# Fitting an antibody to a bacterial DUF952 protein

Our target is a bacterial DUF952 domain-containing protein: MIYHLIEKNIWKKVENEYRPESLDNEGFIHFSTEDQVDGTYQRFYINKDMYLLVIDESKLKAELKYEEADGMSFPHLYGPLNLDAVKEVQDYKYNG

Our starting binder is an antibody Fv: VH: QVQLQQWGAGLLKPSETLSLTCGVYGESVRRYSSSWVRQPPGKRLEWIGEILPDGDTKYHPSLKSRVTISLDMSKNQFSLNLTSVTAADTAVYFCARARSSESPFFDPWGQGTLVTVSS VL: DIQMTQSPSFVSASVGDRVTITCRASQGSNYGPAWYQQKPGKAPKLVIYATNKLESGVPSRFSGSGSGTEFTLTISSLQPEDFATYYCQHFYKYTSFGQGTKLEIK

Co-folded model of the target and the binder:
Amino acid sequence: MIYHLIEKNIWKKVENEYRPESLDNEGFIHFSTEDQVDGTYQRFYINKDMYLLVIDESKLKAELKYEEADGMSFPHLYGPLNLDAVKEVQDYKYNG
Amino acid sequence: QVQLQQWGAGLLKPSETLSLTCGVYGESVRRYSSSWVRQPPGKRLEWIGEILPDGDTKYHPSLKSRVTISLDMSKNQFSLNLTSVTAADTAVYFCARARSSESPFFDPWGQGTLVTVSS
Amino acid sequence: DIQMTQSPSFVSASVGDRVTITCRASQGSNYGPAWYQQKPGKAPKLVIYATNKLESGVPSRFSGSGSGTEFTLTISSLQPEDFATYYCQHFYKYTSFGQGTKLEIK
């Protein structure tokens, strides 16, 4: 399983597929392994209301690459997220 | 190789606004986050804040009321404004970029600009 | 607020010596720390990132270790070009730096 933090107000507007700005600006969507989620929240999403998407990698239609950044390997999806790959939508709660 | 070049006025009077610009060469300013860090003479590095690729900003709580960091997409630059300066704001100011899109480590850094606030 | 304590503040050592610098943070982080080398009049240079990863072009005599709230930078055989001030960087919600360790060679 891989994971994606998304602001609740943005997720509520997603209909057929998810195309965040990073897809246009960087060419891929940022995902996290389980151990990377809290760090990603601290880095980018402090004080925002977030859902945590739980993603079944086997159902992804776009190419998933694990790419190294600063000694860690991050999942990057090179195309839009097809919504049938979303296994769960969890309420994200950061304890720290 | 990515390089940063910074410029701006280095001598200010109290109450003026510090304004510095950092040009990014070799990649888009939108690729990774952009930060400002300062170093008062003889003291430690102090993180000021950053602007994320999506335009969101984070500032150190002690400076938040006086700091603005901005992107200029057309010039591939980012900037720092620090209002109402005092002698305590005298420092060498560095721009820096995140080494990657996920992590907070800095590489590369600009050459530094000494900003002196007269008494 | 994150409190960063770096020790020692000064080291005077000889070429060939082993030097260890310690950094302690008041809060743990999901990001391992970085270490920067700064020479007078220059910008900091990244040496170690993610606790123990060596930046490209940095000599293998530099190493990093640690976990939780305590981290070390080690230079296994000090060379003349290693004269500098060394800073640790910690990230928890925002970036904090240690106060620095000035390394002087006798």

The site includes a helical stretch with Gly39, Gln42, Arg43 and Phe44, a patch formed by His30, Phe74 and His76, and a loop carrying Asp70. Binder residues are always marked heavy or light; unmarked residues are the target's. Numbering is sequential along each chain. Every structure here is computed, and each edit's effect is inferred from those predictions rather than measured.

## The heavy loops and the histidine patch

We begin with heavy R31K, at a CDR-H1 arginine that only grazes Glu26. The edit is predicted to be neutral. Lysine keeps both the charge and the marginal contact, and we keep the starting design.

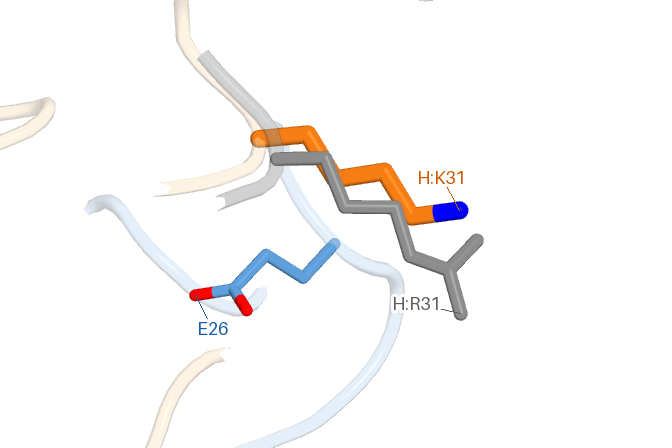
Heavy R31K beside target Glu26, with the old side chain gray, the new one orange and target residues blue. Each close-up shows one of several predicted models, with close polar atoms joined by dashes; the discussion ignores those that don't recur across predictions.

Next comes heavy E102Y + light N30Y. The glutamate hydrogen-bonds to His30 and His76 and rests on Phe74; the asparagine touches Gly39 and bonds to Gln42. This design ranks better and becomes the running best. Heavy Tyr102 keeps both histidine bonds, lies against His30, Ala69 and Phe74, and bonds to Arg43 through its backbone. Light Tyr30 covers Asp38, Gly39 and Gln42. Broader packing probably helps, though we cannot divide the credit.

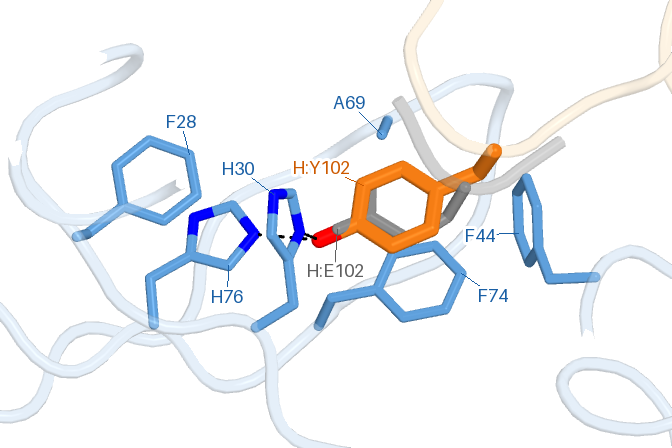
Heavy E102Y among target His30, Ala69, Phe74 and His76.

Heavy K58Y + heavy R99Y replaces a lysine bonded to the backbone of Gln42 and Arg43, and an arginine salt-bridged to Asp70. Predicted affinity falls. Heavy Tyr58 finds hydrogen bonds to Lys48 and the Phe44 backbone, but heavy Tyr99 hardly reaches Asp70. The lost salt bridge is a likely cost.

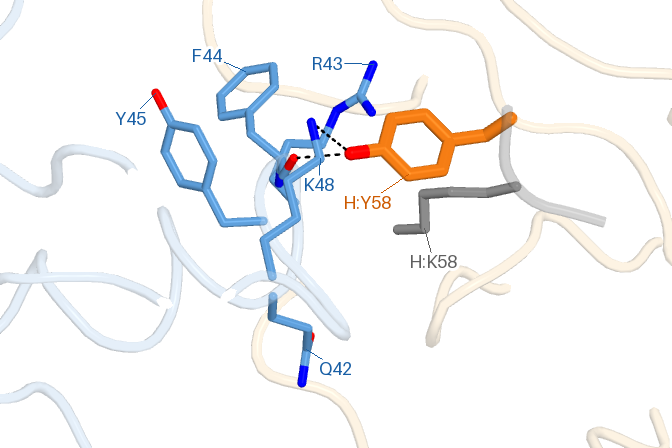
Heavy K58Y near target Gln42, Arg43, Phe44 and Lys48.

Now take heavy S101E + heavy Y102E. The serine hydrogen-bonds to Glu26, and the tyrosine occupies the histidine patch. The design ranks far worse, and no reliable bound arrangement emerges. Since the starting design accommodates heavy Glu102, I suspect that a new acid beside Glu26 compounds the loss of the ring.

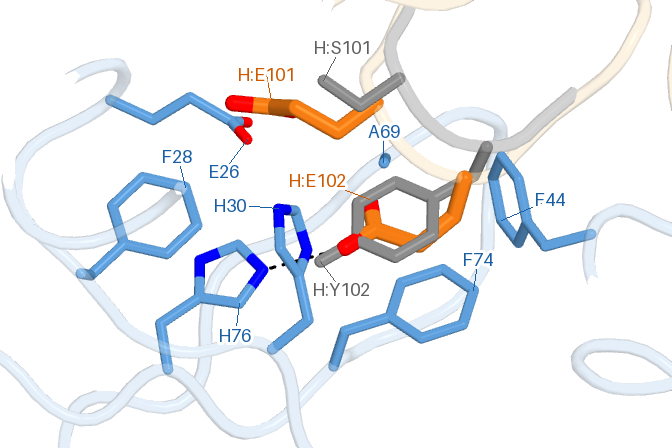
Heavy S101E + heavy Y102E with target Glu26, His30, Phe74 and His76.

## Around Asp70 and Ile46

Heavy S100H changes a CDR-H3 serine that hydrogen-bonds to Asp70. Predicted affinity holds about level, so the running best stands. Histidine gives up that bond and leans on Ala69, suggesting that the bond is replaceable.

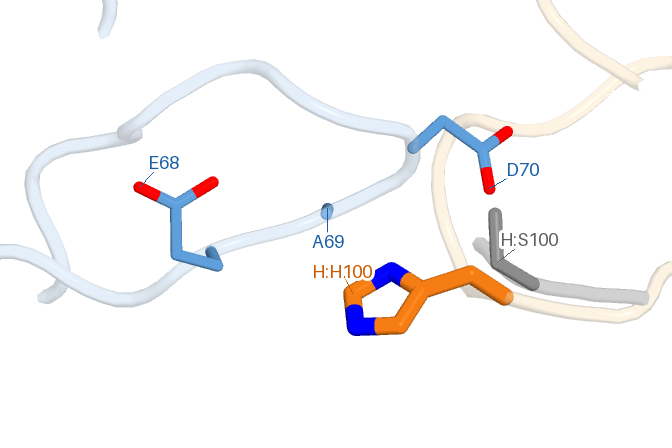
Heavy S100H beside target Glu68, Ala69 and Asp70.

What about heavy F105Y? In the running best, this phenylalanine has no consistent contact with the target. The edit is predicted to boost binding, and we carry it forward. Tyrosine settles against Asp70, while the backbone of heavy Ser103 gains a bond to Arg43. The added hydroxyl may make the ring a better neighbour for an acid.

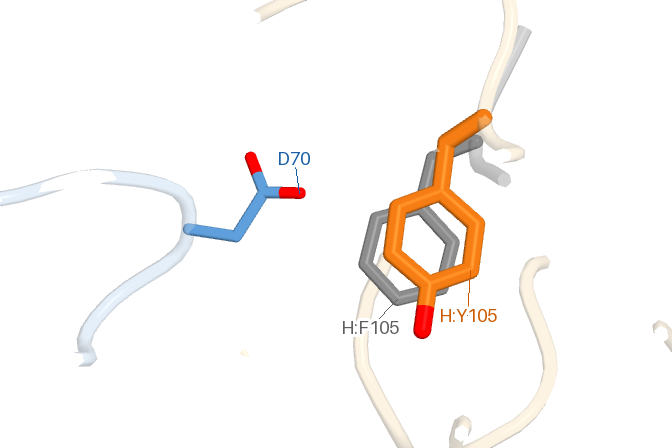
Heavy F105Y beside target Asp70.

Light K93G removes a CDR-L3 side chain that lies against Ile46. The design ranks about the same and is set aside. Glycine only brushes Gln42 and Ile46, so the lysine's packing seems to contribute little.

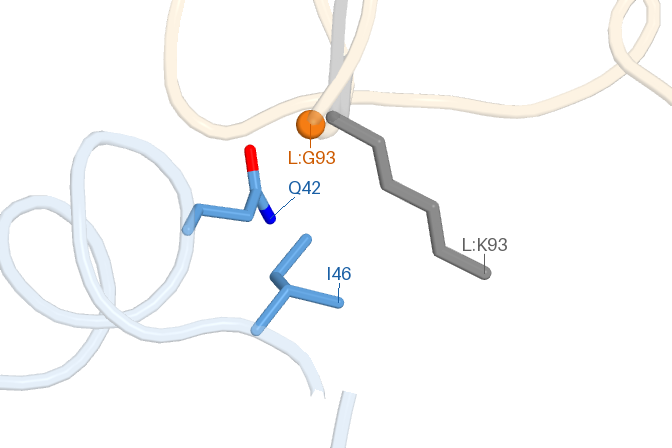
Light K93G near target Gln42 and Ile46.

Heavy S100I + light Y49F alters the serine bonded to Asp70 and a framework tyrosine resting on that same acid. Predicted affinity falls sharply. Isoleucine touches Ala69, and phenylalanine still meets Asp70. Histidine at heavy 100 makes the same contact trade harmlessly, so that alone cannot explain the drop. Perhaps removing both hydroxyls leaves the acid in surroundings that are too greasy.

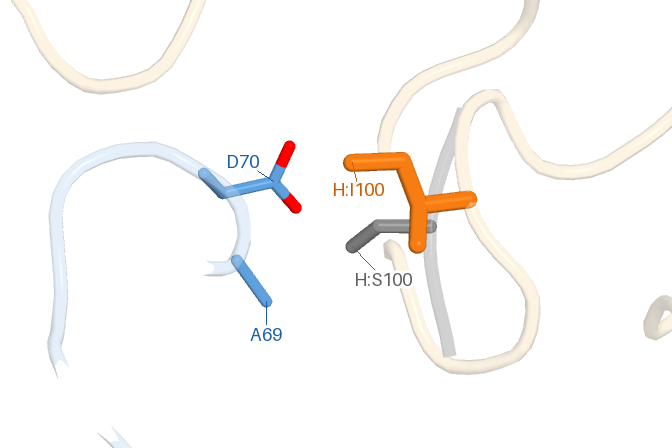
Heavy S100I beside target Ala69 and Asp70.

## The light chain along the helix

In light Y30S + light K93N, the outgoing tyrosine bonds to Asp38, covers it and Gly39, and makes a backbone bond to Gln42; the lysine touches Ile46. The pair is predicted to be neutral and is not kept. Serine bonds to Gln42 through both backbone and side chain, while asparagine retains Ile46 and pairs backbones with Gln42. These bonds may offset the missing ring.

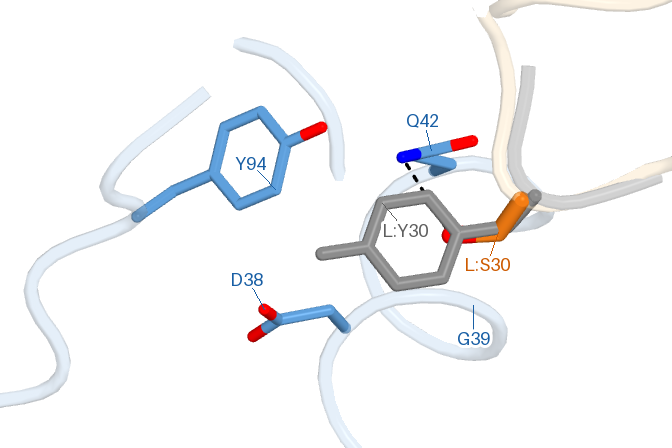
Light Y30S near target Asp38, Gly39 and Gln42.

Heavy S100K + light Y30R puts positive charges in place of the serine bonded to Asp70 and the tyrosine bonded to Asp38. This design is predicted to bind far worse. Its placement is too uncertain for us to read contacts, but a nearby acid is apparently no guarantee that a long basic side chain will fit.

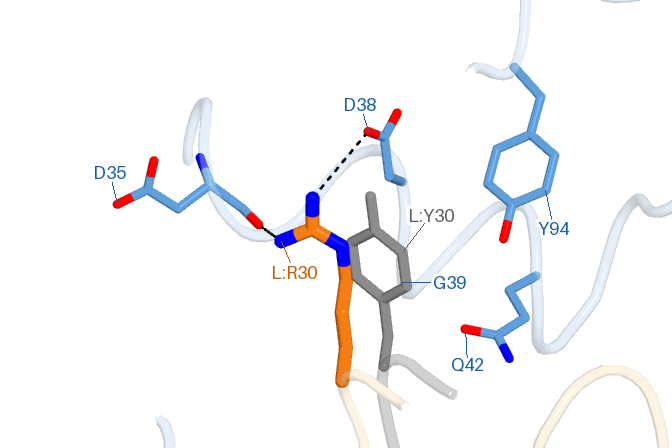
Light Y30R with target Asp35, Asp38, Gly39 and Gln42.

## CDR-H2, CDR-H3 and their neighbours

Consider heavy D56Q + heavy S103D. The aspartate forms a salt bridge with Lys48; the serine bonds to Asp70 and, through its backbone, Arg43. Together the edits are predicted to be strongly deleterious. Glutamine holds Lys48 by a hydrogen bond only, and heavy Asp103 presses against Asp70, which loses contact with heavy Tyr105. Repulsion between the acids is a plausible cause.

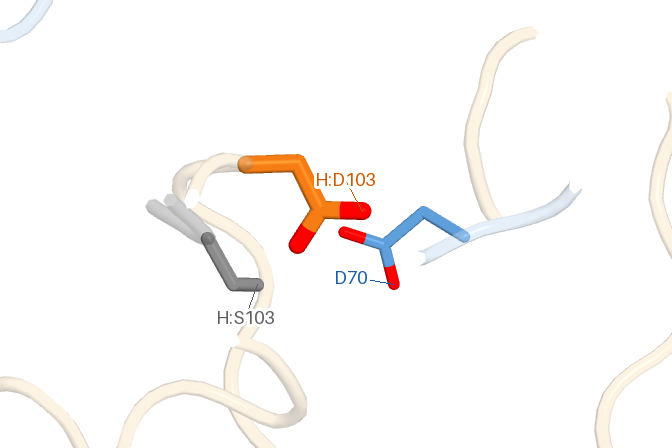
Heavy S103D beside target Asp70.

Heavy D54Y + heavy Y102W enlarges an aspartate that skims Glu21 and Asn25, along with the tyrosine at the histidine patch. The result ranks much worse. Heavy Tyr54 gains packing on Glu21, Ser22 and Asn25 and a bond to Glu26. Tryptophan keeps His30 and Phe74 and reaches Thr40 and Phe44, but loses the His76 bond, while heavy Arg30 loses its bond to Asn25. Either bulky ring might disturb the polar fit.

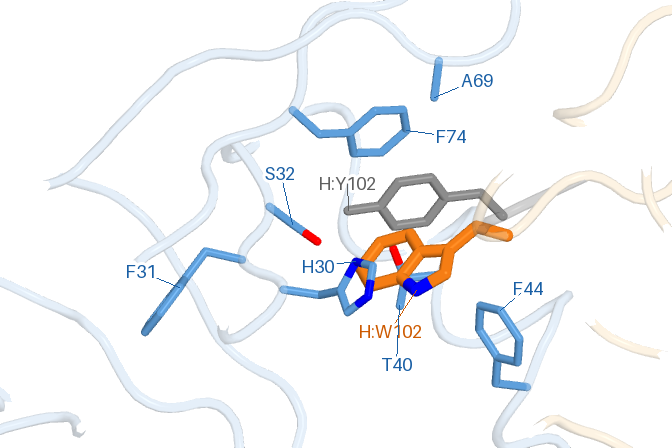
Heavy Y102W among target His30, Thr40, Phe44 and Phe74.

With heavy L52F + heavy Y105S, we change the leucine on Phe44 and the tyrosine on Asp70. The pair is predicted to diminish binding. Phenylalanine touches both Arg43 and Phe44, but serine makes no lasting contact. Given the earlier predicted gain from heavy Tyr105 alone, its removal is the likelier cause.

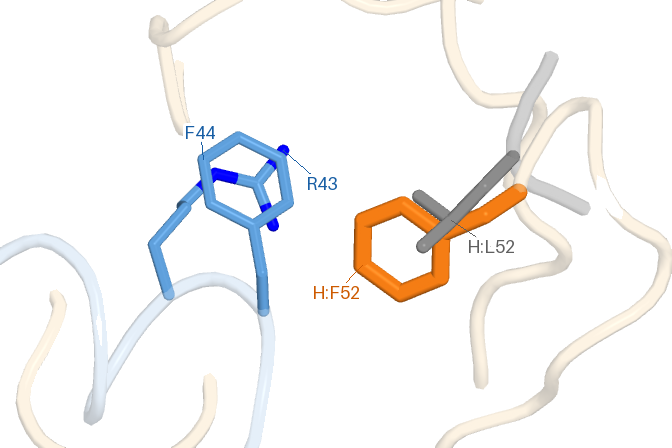
Heavy L52F beside target Arg43 and Phe44.

Heavy S103D + light Y49N replaces a serine bonded to Asp70 and the framework ring against it. Predicted affinity falls steeply. The new aspartate again sits against Asp70, and neither light Asn49 nor heavy Tyr105 holds contact there. Both designs with heavy Asp103 point toward charge repulsion, although neither isolates it.

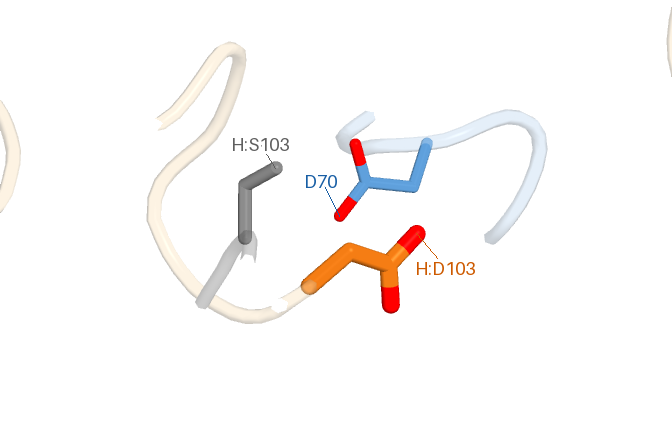
Heavy S103D with target Asp70.

## CDR-H1, CDR-L1 and the stem of CDR-H3

Now for heavy R30Q + heavy S100R. The outgoing arginine salt-bridges Glu21 and bonds to Asn25; the serine bonds to Asp70. The design ranks far worse. Glutamine lets go of the target, and heavy Arg100 touches Asp70 without forming a salt bridge. An ion pair is lost and none is gained, which may account for the fall.

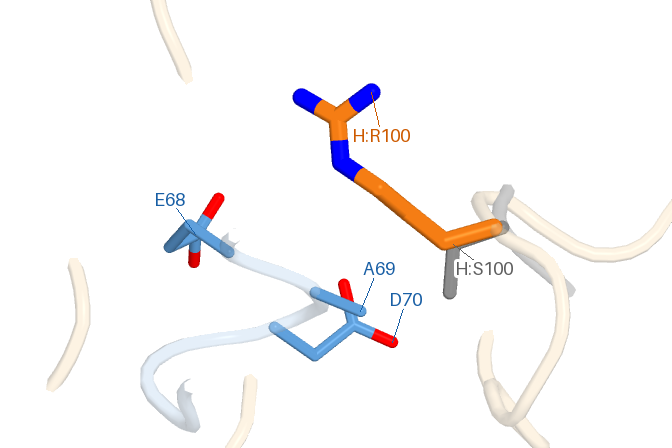
Heavy S100R near target Glu68, Ala69 and Asp70.

In heavy A98G + light Y31W, the alanine has no regular target contact, while the tyrosine lies over Gly39 and Arg43 and bonds to the Gly39 backbone. Predicted affinity rises sharply, giving a new running best. Tryptophan keeps the same partners, and glycine stays out of contact. Elsewhere, heavy Pro53 and heavy Asp54 come against Asn25 and Glu21 respectively, while heavy Ser33, heavy Ser100 and heavy Tyr102 lose hydrogen bonds. These contacts do not readily explain the gain. A broader ring on the helix, a more flexible CDR-H3 base, or both could be responsible.

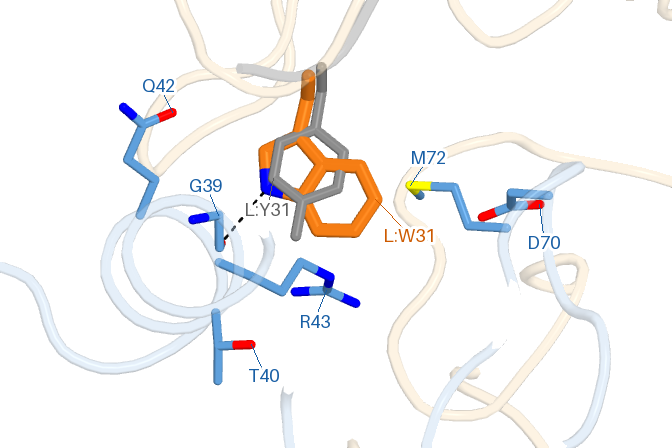
Light Y31W among target Gly39, Gln42, Arg43 and Met72.

## The whole interface

That design is the best overall and is predicted to bind far better than the start. It carries heavy A98G + heavy E102Y + heavy F105Y + light N30Y + light Y31W.

Here is its sequence: VH: QVQLQQWGAGLLKPSETLSLTCGVYGESVRRYSSSWVRQPPGKRLEWIGEILPDGDTKYHPSLKSRVTISLDMSKNQFSLNLTSVTAADTAVYFCARGRSSYSPYFDPWGQGTLVTVSS VL: DIQMTQSPSFVSASVGDRVTITCRASQGSYWGPAWYQQKPGKAPKLVIYATNKLESGVPSRFSGSGSGTEFTLTISSLQPEDFATYYCQHFYKYTSFGQGTKLEIK

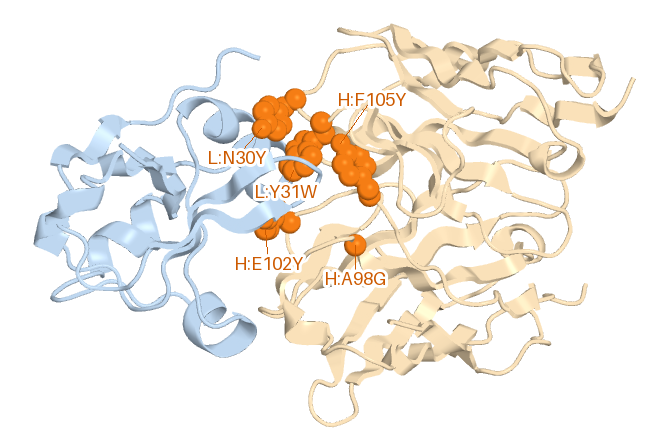
The final complex, with the target pale blue, the binder pale orange and side chains that differ from the start as orange spheres.

So what does this target want? The predictions favor aromatic rings that carry a polar group: heavy Tyr102 at the histidine patch, heavy Tyr105 and light Tyr49 around Asp70, and light Trp31 over Gly39 and Arg43, accompanied by heavy Gly98. Light Tyr30 and light Lys93 look more negotiable.

The favored design also retains salt bridges from heavy Arg99 to Asp70 and from heavy Glu50, never edited, to Arg43. It keeps heavy Arg30 by Asn25, heavy Leu52 on Phe44, and small, polar serines at heavy 100, 101 and 103.

The cautions all come from paired edits, so hold them loosely. The predictions disfavor acids at heavy 101 and 103, isoleucine or long basic side chains at heavy 100, tryptophan at heavy 102, and stripping the rings from around Asp70.